Q: The target is a PCRF domain-containing protein from a Chloroflexota bacterium.

Target sequence: MGEQFLDSYEEVLMHGNHVLGGLGGKRHEFPWLIYAFRPSSQFDSIRHSFDEQNRLWDELQGFEDQLDEDPDLVELEDIIDSLESELDTIEQQIEALELYIRSERTGHITPIEQIHIRDGAAEILPKLV

Starting antibody Fv, numbered sequentially along each chain: VH: EVQLEESGPELVKPGASVKISCKASGYTLTEYAMNWLRQKPGQGLEWIGWVDTDSTNYNEKFKDKATLTADTSSSIVYMHLSSLTSDDNAVYFCTREDGGIAFAYWGEGTLLTVSS VL: DILMTQTPLSLPVSLGDQASISCRSSQSLVNRFGLTFLEWYLQKPGQSPTLLIYKVSDRASGVPDRFSGSGSGTDFTLKISRVEAEDLGVYYCFQAHRGSMTFGAGTKLEVK

Here is the predicted structure of the unmutated complex.
């Protein structure tokens, strides 16, 4: 047990049987569940997927901002389309991990439809049950 | 089966307060937020706010009118309405979210009548 | 707050007709992750509303395939391919975006 800080968390992020980290400070902004996220060492195996997702979103936003300020930069439309395609791919890869929230008090499982992790936070769209 | 059972109709005098309840069954109350909506006679729907065990969120229009609370031990959500006037005459619905659906399950509604 | 404008407010039809209801938002409903949480509800006389469509175009469980939702950005449409008597009532669009949660004014679908 190298990560005793997890004992203080009522909810955890899971990949299979691995605890990826603690979820705390829960609040709702429908439809999102928003948590402070403290990763365990187990998160390192998938950290790169979220880093890539975040990079692609940042690039996409940057080019969309440029196009908004100068709509005549029509060459950005192809770049934006390419970034959106890469985002679709990475989001499918994350979805395939079948991540879920586990309540440590009750054992309740909340399957995740979409998740974004950056800057010590997780924003989670739960699956429809 | 998820079910939301609202308290019965209320007849109150102007200036009074009322507490409407919504008993949840078929799930654990702490797993999902509960909304309250208002529908005045012959009019459309308005979102009042939502509550879960950890937080509340209100439509600004209703912040001084409504207070939402949850009692997890009884599986009941409450809405307290204060300083009632005839403008508060309406049916009030409790509703539960489900994933990306704001109002997946509905109570039958509670009719509130404010009359002198 | 985001305003949702529904048109028409009243839609008389003959049974078997196609019906089309429009909902327009005062700003784009595409969130920071490229998703749109736009829903359609039906309220039959004397009943609570029930969900028809969520996420613009996804039919709720048990909703017949004659109902379809479409649109993007600020313009959204609910279509009923062949109106049946059980479809009569008031239709509401609803949006959730950046903490704003608002309904359209409703469209009454009725037999002419």

A: All structures and outcomes here are computed predictions, and none comes from an experiment.

Q: What does HC A33F + HC G99S do?

A: It is predicted to be very harmful. Originally, HC A33 in CDR-H1 grazes target H28, while HC G99 in CDR-H3 lies lightly against target F30, P31 and L125 to K127. Both mutations add bulk, so crowding is plausible, but the mutant has no reliable pose in which to check.

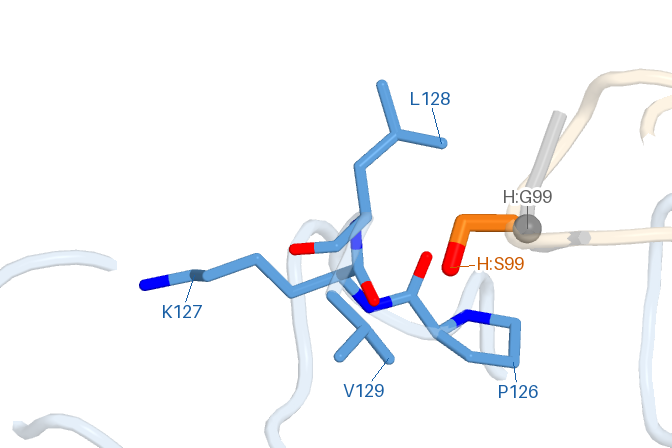
HC G99S near target P126 to V129, with the old side chain gray, the new one orange and target residues blue. Dashes in these pictures mark polar contacts in a single prediction; a bond that most other predictions lack is treated as absent in the text.

Q: And HC I101V + LC F33Y?

A: This mutant scores above the starting design and becomes the parent. HC V101 packs against target L128, as isoleucine did. In CDR-L1, the tyrosine keeps the ring's contacts with target W32, W57 and H116, and adds a hydrogen bond to E123. That bond may help, though neither mutation is seen alone.

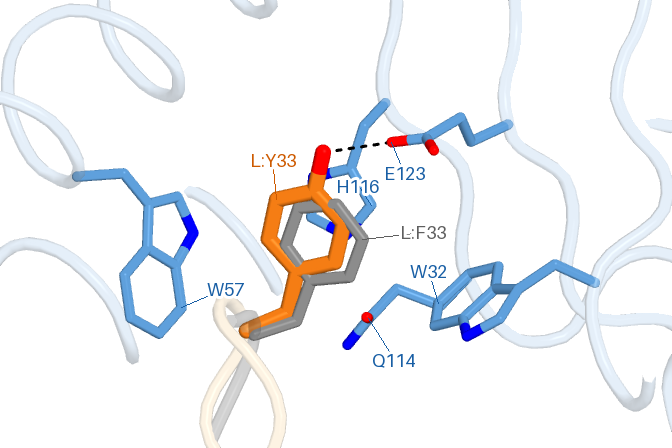
LC F33Y among target W32, W57, H116 and E123.

Q: How does HC E31V + LC R32L fare?

A: It scores below the parent. Valine still rests on target H108 but cannot make the glutamate's hydrogen bond to it, a possible cause. LC 32 only brushes target W57, before and after.

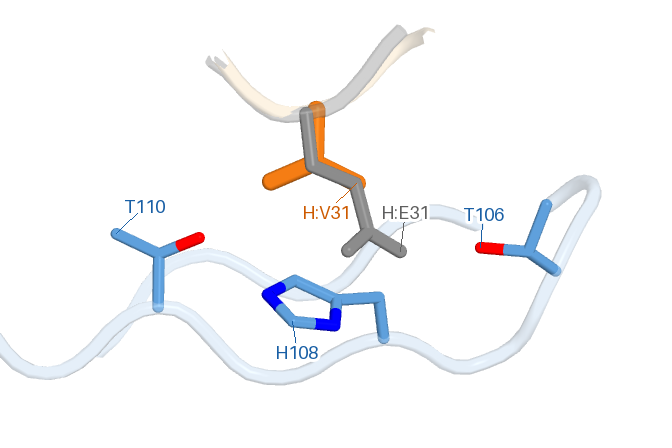
HC E31V beside target T106, H108 and T110.

Q: What about HC D52V + LC Y33V?

A: The pair is predicted to be severely harmful, and no dependable pose emerges. In the parent, HC D52 in CDR-H2 hydrogen-bonds to target H28, and LC Y33 lies against the target's aromatic cluster of W32, W57 and H116. Valine offers neither a polar group nor a broad ring, so two anchors are probably lost together.

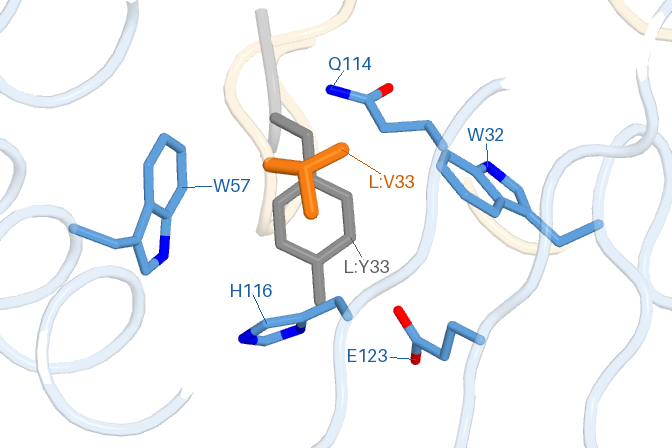
LC Y33V with target W32, W57, H116 and E123.

Q: What happens with HC G99W + LC K55R?

A: The mutant scores far below the parent. Arginine preserves the CDR-L2 salt bridge to target E113. Tryptophan reaches target H28, L33 and P126, and HC E97 gains a hydrogen bond to H28. However, HC E31 loses its bond to target H108 and LC F37 leaves target W32, suggesting that the large ring displaces the binder.

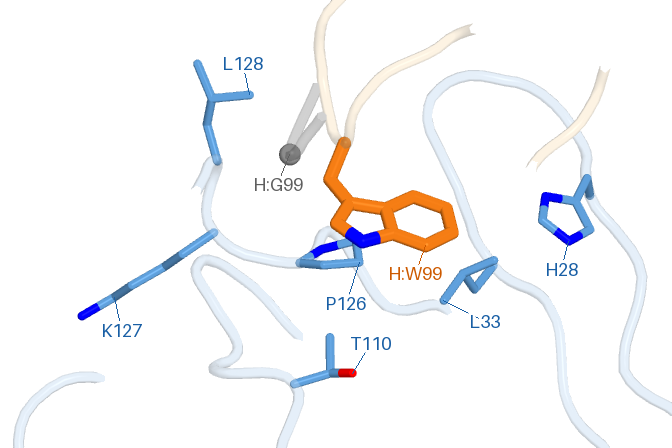
HC G99W near target H28, L33 and P126.

Q: And HC A33I + HC E97S?

A: This is predicted to be helpful, and both mutations carry forward. Alanine had no steady contact, whereas isoleucine packs against target H28 and F30. Serine keeps the glutamate's contact with F30. The target's ring may prefer this added hydrophobic surface and a smaller, uncharged neighbour.

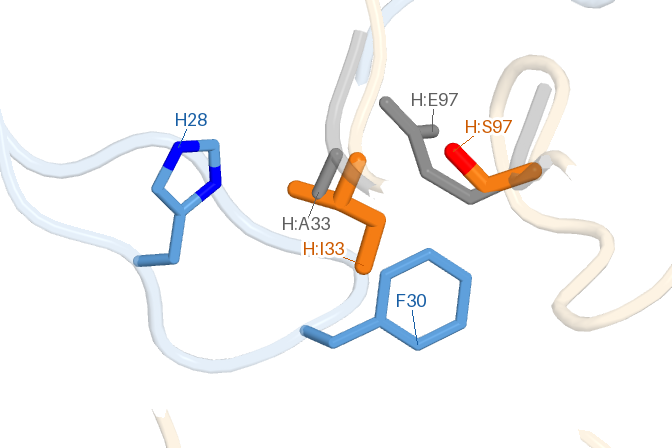
HC A33I + HC E97S beside target H28 and F30.

Q: What comes of HC D98R + HC G99L?

A: It scores well below the parent. Arginine stays against target L128 but loses the aspartate's hydrogen bond to the V129 backbone. Leucine presses on target P126 and K127, which glycine only skimmed, and HC E31 stops packing on target H108. The lost bond, the added bulk or both could be responsible.

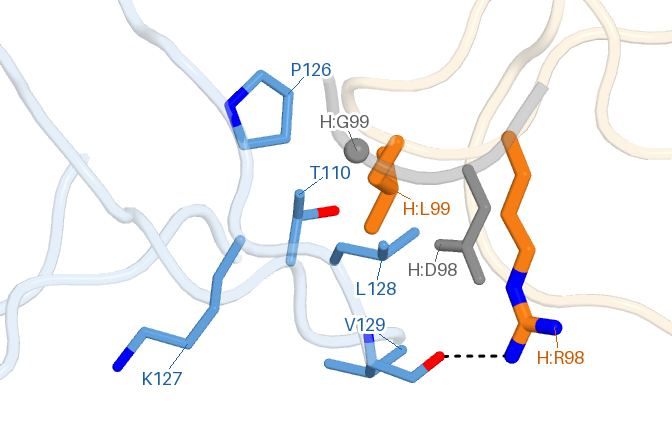
HC D98R + HC G99L along target P126 to V129.

Q: How about HC E31Y + HC G100P + LC L35N?

A: The trio scores above the parent and replaces it. HC Y31 trades the hydrogen bond to target H108 for bonds to S103 and T106, while packing on S103 and H108. Proline turns glycine's glancing contacts into packing on target L128 and may stiffen CDR-H3. LC N35 gives up leucine's contact with target W32 for a hydrogen bond to Q114.

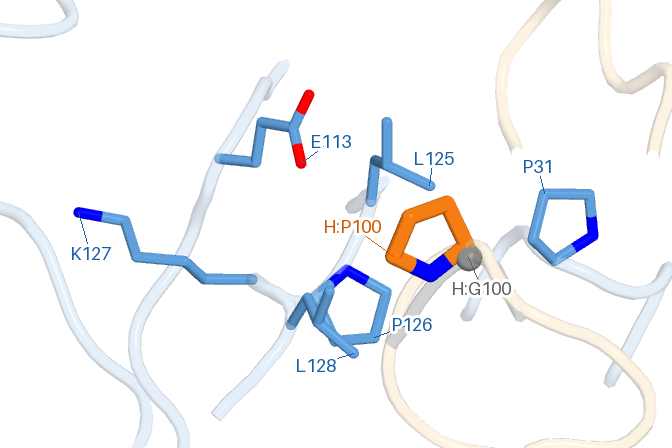
HC G100P near target P31 and L125 to L128.

Q: What does HC W50K + LC Y33T + LC F37S do?

A: It is predicted to be strongly harmful. HC 50 loses its packing on target H28, and LC 33 retains only target W32. LC 37, which covered target P31, W32 and L125, now just grazes P31. LC R32 settles on target W57, but HC Y31 and HC I33 lose contacts too. Removing three aromatic rings probably strips away too much buried surface.

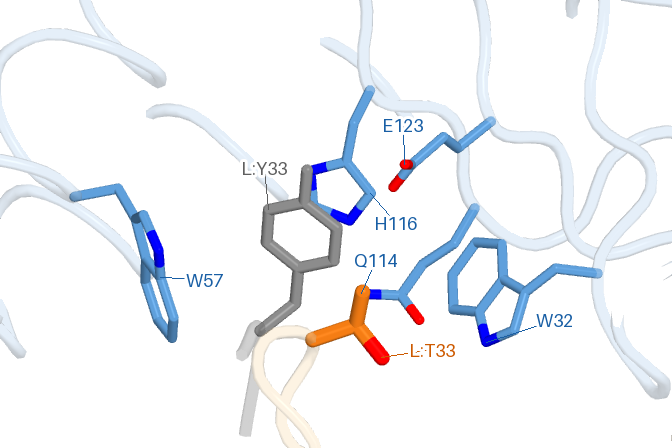
LC Y33T with target W32, W57, H116 and E123.

Q: And the reversions HC Y31E + LC Y33F?

A: They are predicted to be harmless, with no clear gain, so the parent stays. Glutamate bonds to target H108 again in place of S103 and T106. Phenylalanine packs on target W32, H116 and E123, without the W57 contact or the hydrogen bond. Unless the two effects cancel, neither tyrosine is essential, and the earlier gains may owe much to the accompanying mutations.

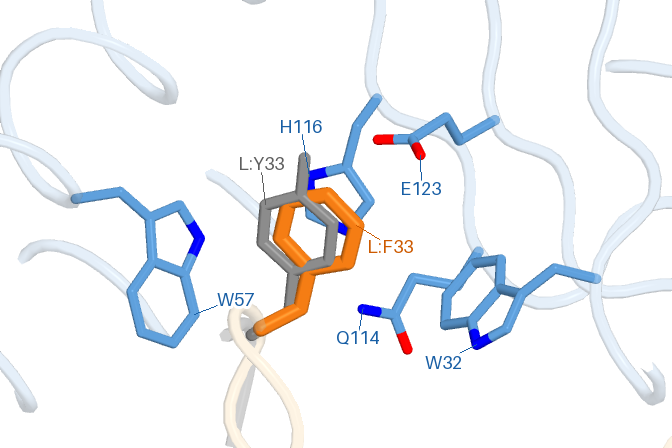
LC Y33F among target W32, W57, H116 and E123.

Q: What about HC S55G + LC R32K?

A: The mutant scores level with the parent and is not kept. HC 55 has no steady target contact either way. Lysine forms a salt bridge to target E123, where arginine merely brushed W57, but the contacts do not explain why this brings no gain.

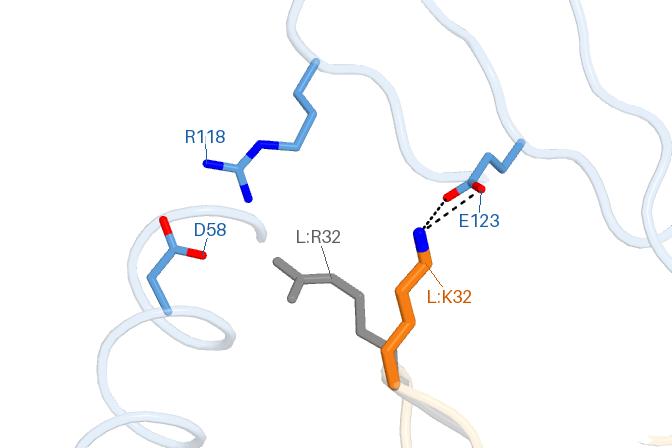
LC R32K near target D58, R118 and E123.

Q: How does HC G99T + LC G99D turn out?

A: It scores far below the parent. Threonine packs on target P31 and P126, and HC P100 gains P31, but HC Y31, I33 and D98 lose their respective links to target S103, F30 and V129. In CDR-L3, aspartate brings a negative charge against target E29, which glycine barely reached. Crowding and repulsion are both plausible.

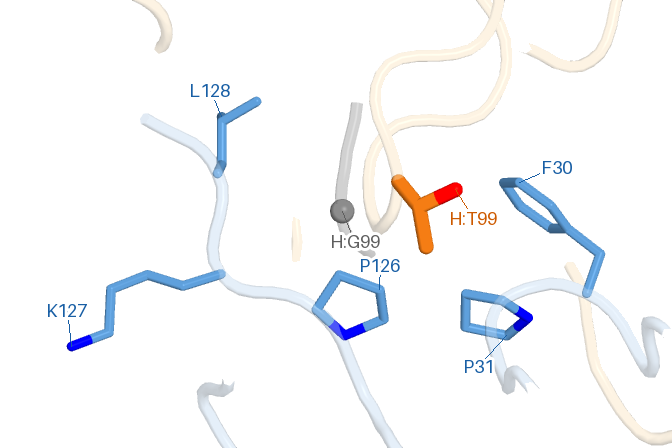
HC G99T near target F30, P31 and P126 to L128.

Q: And HC I33L + LC F37K?

A: This pair is predicted to be very harmful. Leucine keeps isoleucine's contacts with target H28 and F30. Lysine holds on to target P31 but loses W32 and L125, making it the likelier cause: a flexible, charged chain is a poor substitute for a ring on a hydrophobic patch.

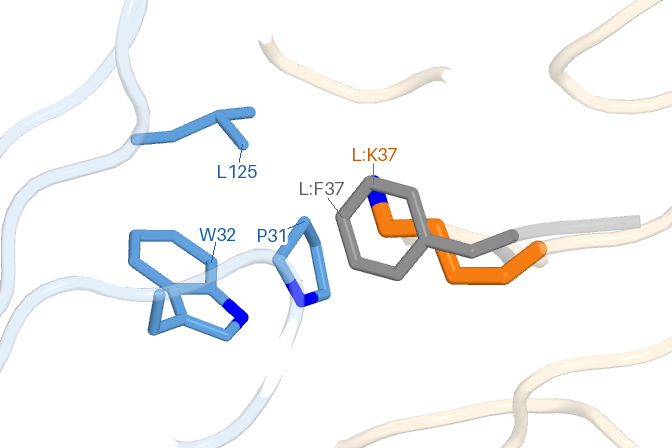
LC F37K beside target P31, W32 and L125.

Q: What follows from HC I33A + HC V101I + LC N35L?

A: These reversions score below the parent. Alanine loses target H28 and F30, while HC I101 packs more closely on target L128. LC L35 swaps the bond to target Q114 for contact with W32. Elsewhere, the LC G99 backbone gains a bond to target E29, and HC Y31 loses its bond to target S103. The result supports the parent's three residues as a group, without singling one out.

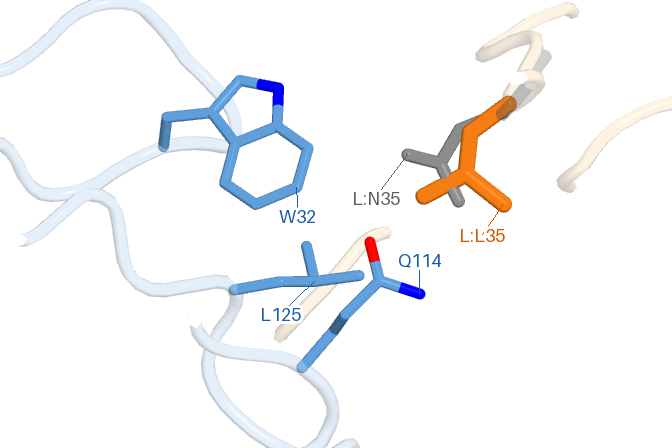
LC N35L near target W32, Q114 and L125.

Q: What does HC D52N + LC R98S do?

A: It is predicted to be harmless but no improvement, and the parent stands. Asparagine keeps the hydrogen bond to target H28, suggesting that HC 52 can do without a charge. LC 98 only skims target E29 as either residue.

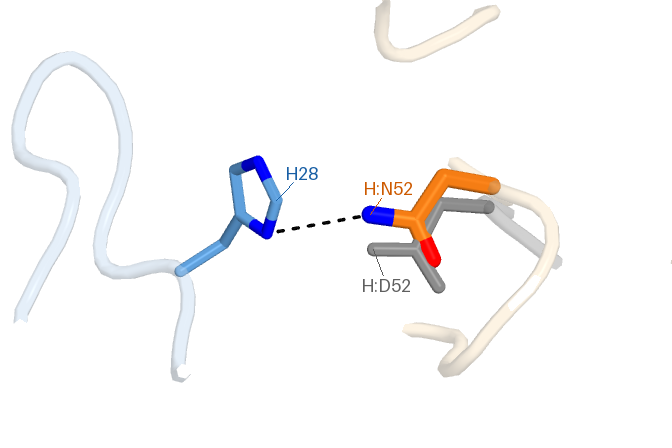
HC D52N beside target H28.

Q: And HC D52G + LC Y33S?

A: The mutant scores below the parent. Glycine loses target H28. Serine keeps target W32 and gains a backbone hydrogen bond with Q114, but gives up W57, H116 and E123. As with the valine pair, losing a polar contact and a ring together probably accounts for the drop.

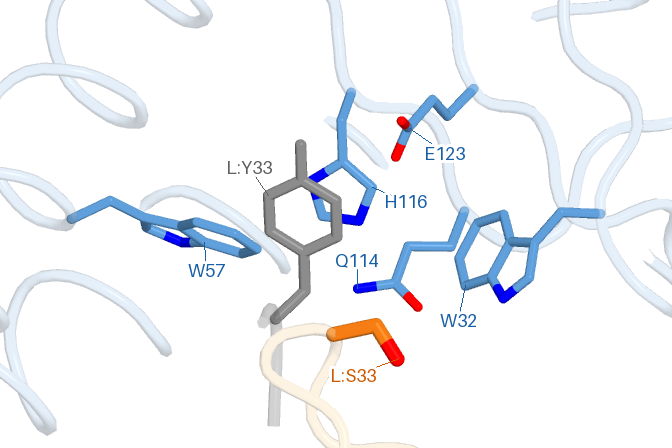
LC Y33S with target W32, W57, Q114, H116 and E123.

Q: Which design is best overall?

A: The one carrying HC E31Y + A33I + E97S + G100P + I101V and LC F33Y + L35N. It scores far above the starting design, and its interface is modelled with confidence.

Its sequence: VH: EVQLEESGPELVKPGASVKISCKASGYTLTYYIMNWLRQKPGQGLEWIGWVDTDSTNYNEKFKDKATLTADTSSSIVYMHLSSLTSDDNAVYFCTRSDGPVAFAYWGEGTLLTVSS VL: DILMTQTPLSLPVSLGDQASISCRSSQSLVNRYGNTFLEWYLQKPGQSPTLLIYKVSDRASGVPDRFSGSGSGTDFTLKISRVEAEDLGVYYCFQAHRGSMTFGAGTKLEVK

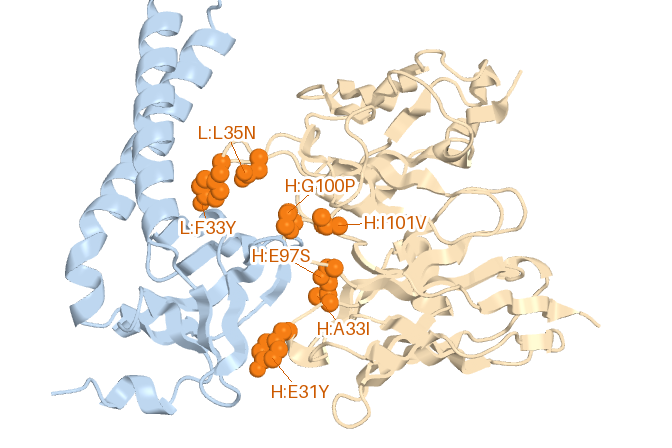
The final complex, with the target pale blue, the binder pale orange and side chains that differ from the start as orange spheres.

Q: What does this target want from a binder?

A: The predictions favor aromatic rings at LC 33, against target W32 and H116, and at LC 37, against target P31, W32 and L125. Around target H28 and F30, they favor HC W50, an aliphatic isoleucine at HC 33 and a small serine at HC 97, with LC A96, LC M101 and HC A102 also covering F30. HC P100 and LC Y54 pack on target L128.

The favored polar partners are tyrosine or glutamate at HC 31 near target H108, aspartate or asparagine at HC 52 for target H28, HC D98 for the target's V129 backbone, LC N35 for target Q114 and LC K55 for target E113.

They also favor keeping glycine at HC 99, since every mutant with a side chain there scores far lower, although each carries a second mutation. With the same caveat, avoid replacing the interface rings with small or charged residues, removing the hydrogen-bonding groups at HC 31, 52 or 98, or placing an acid beside target E29.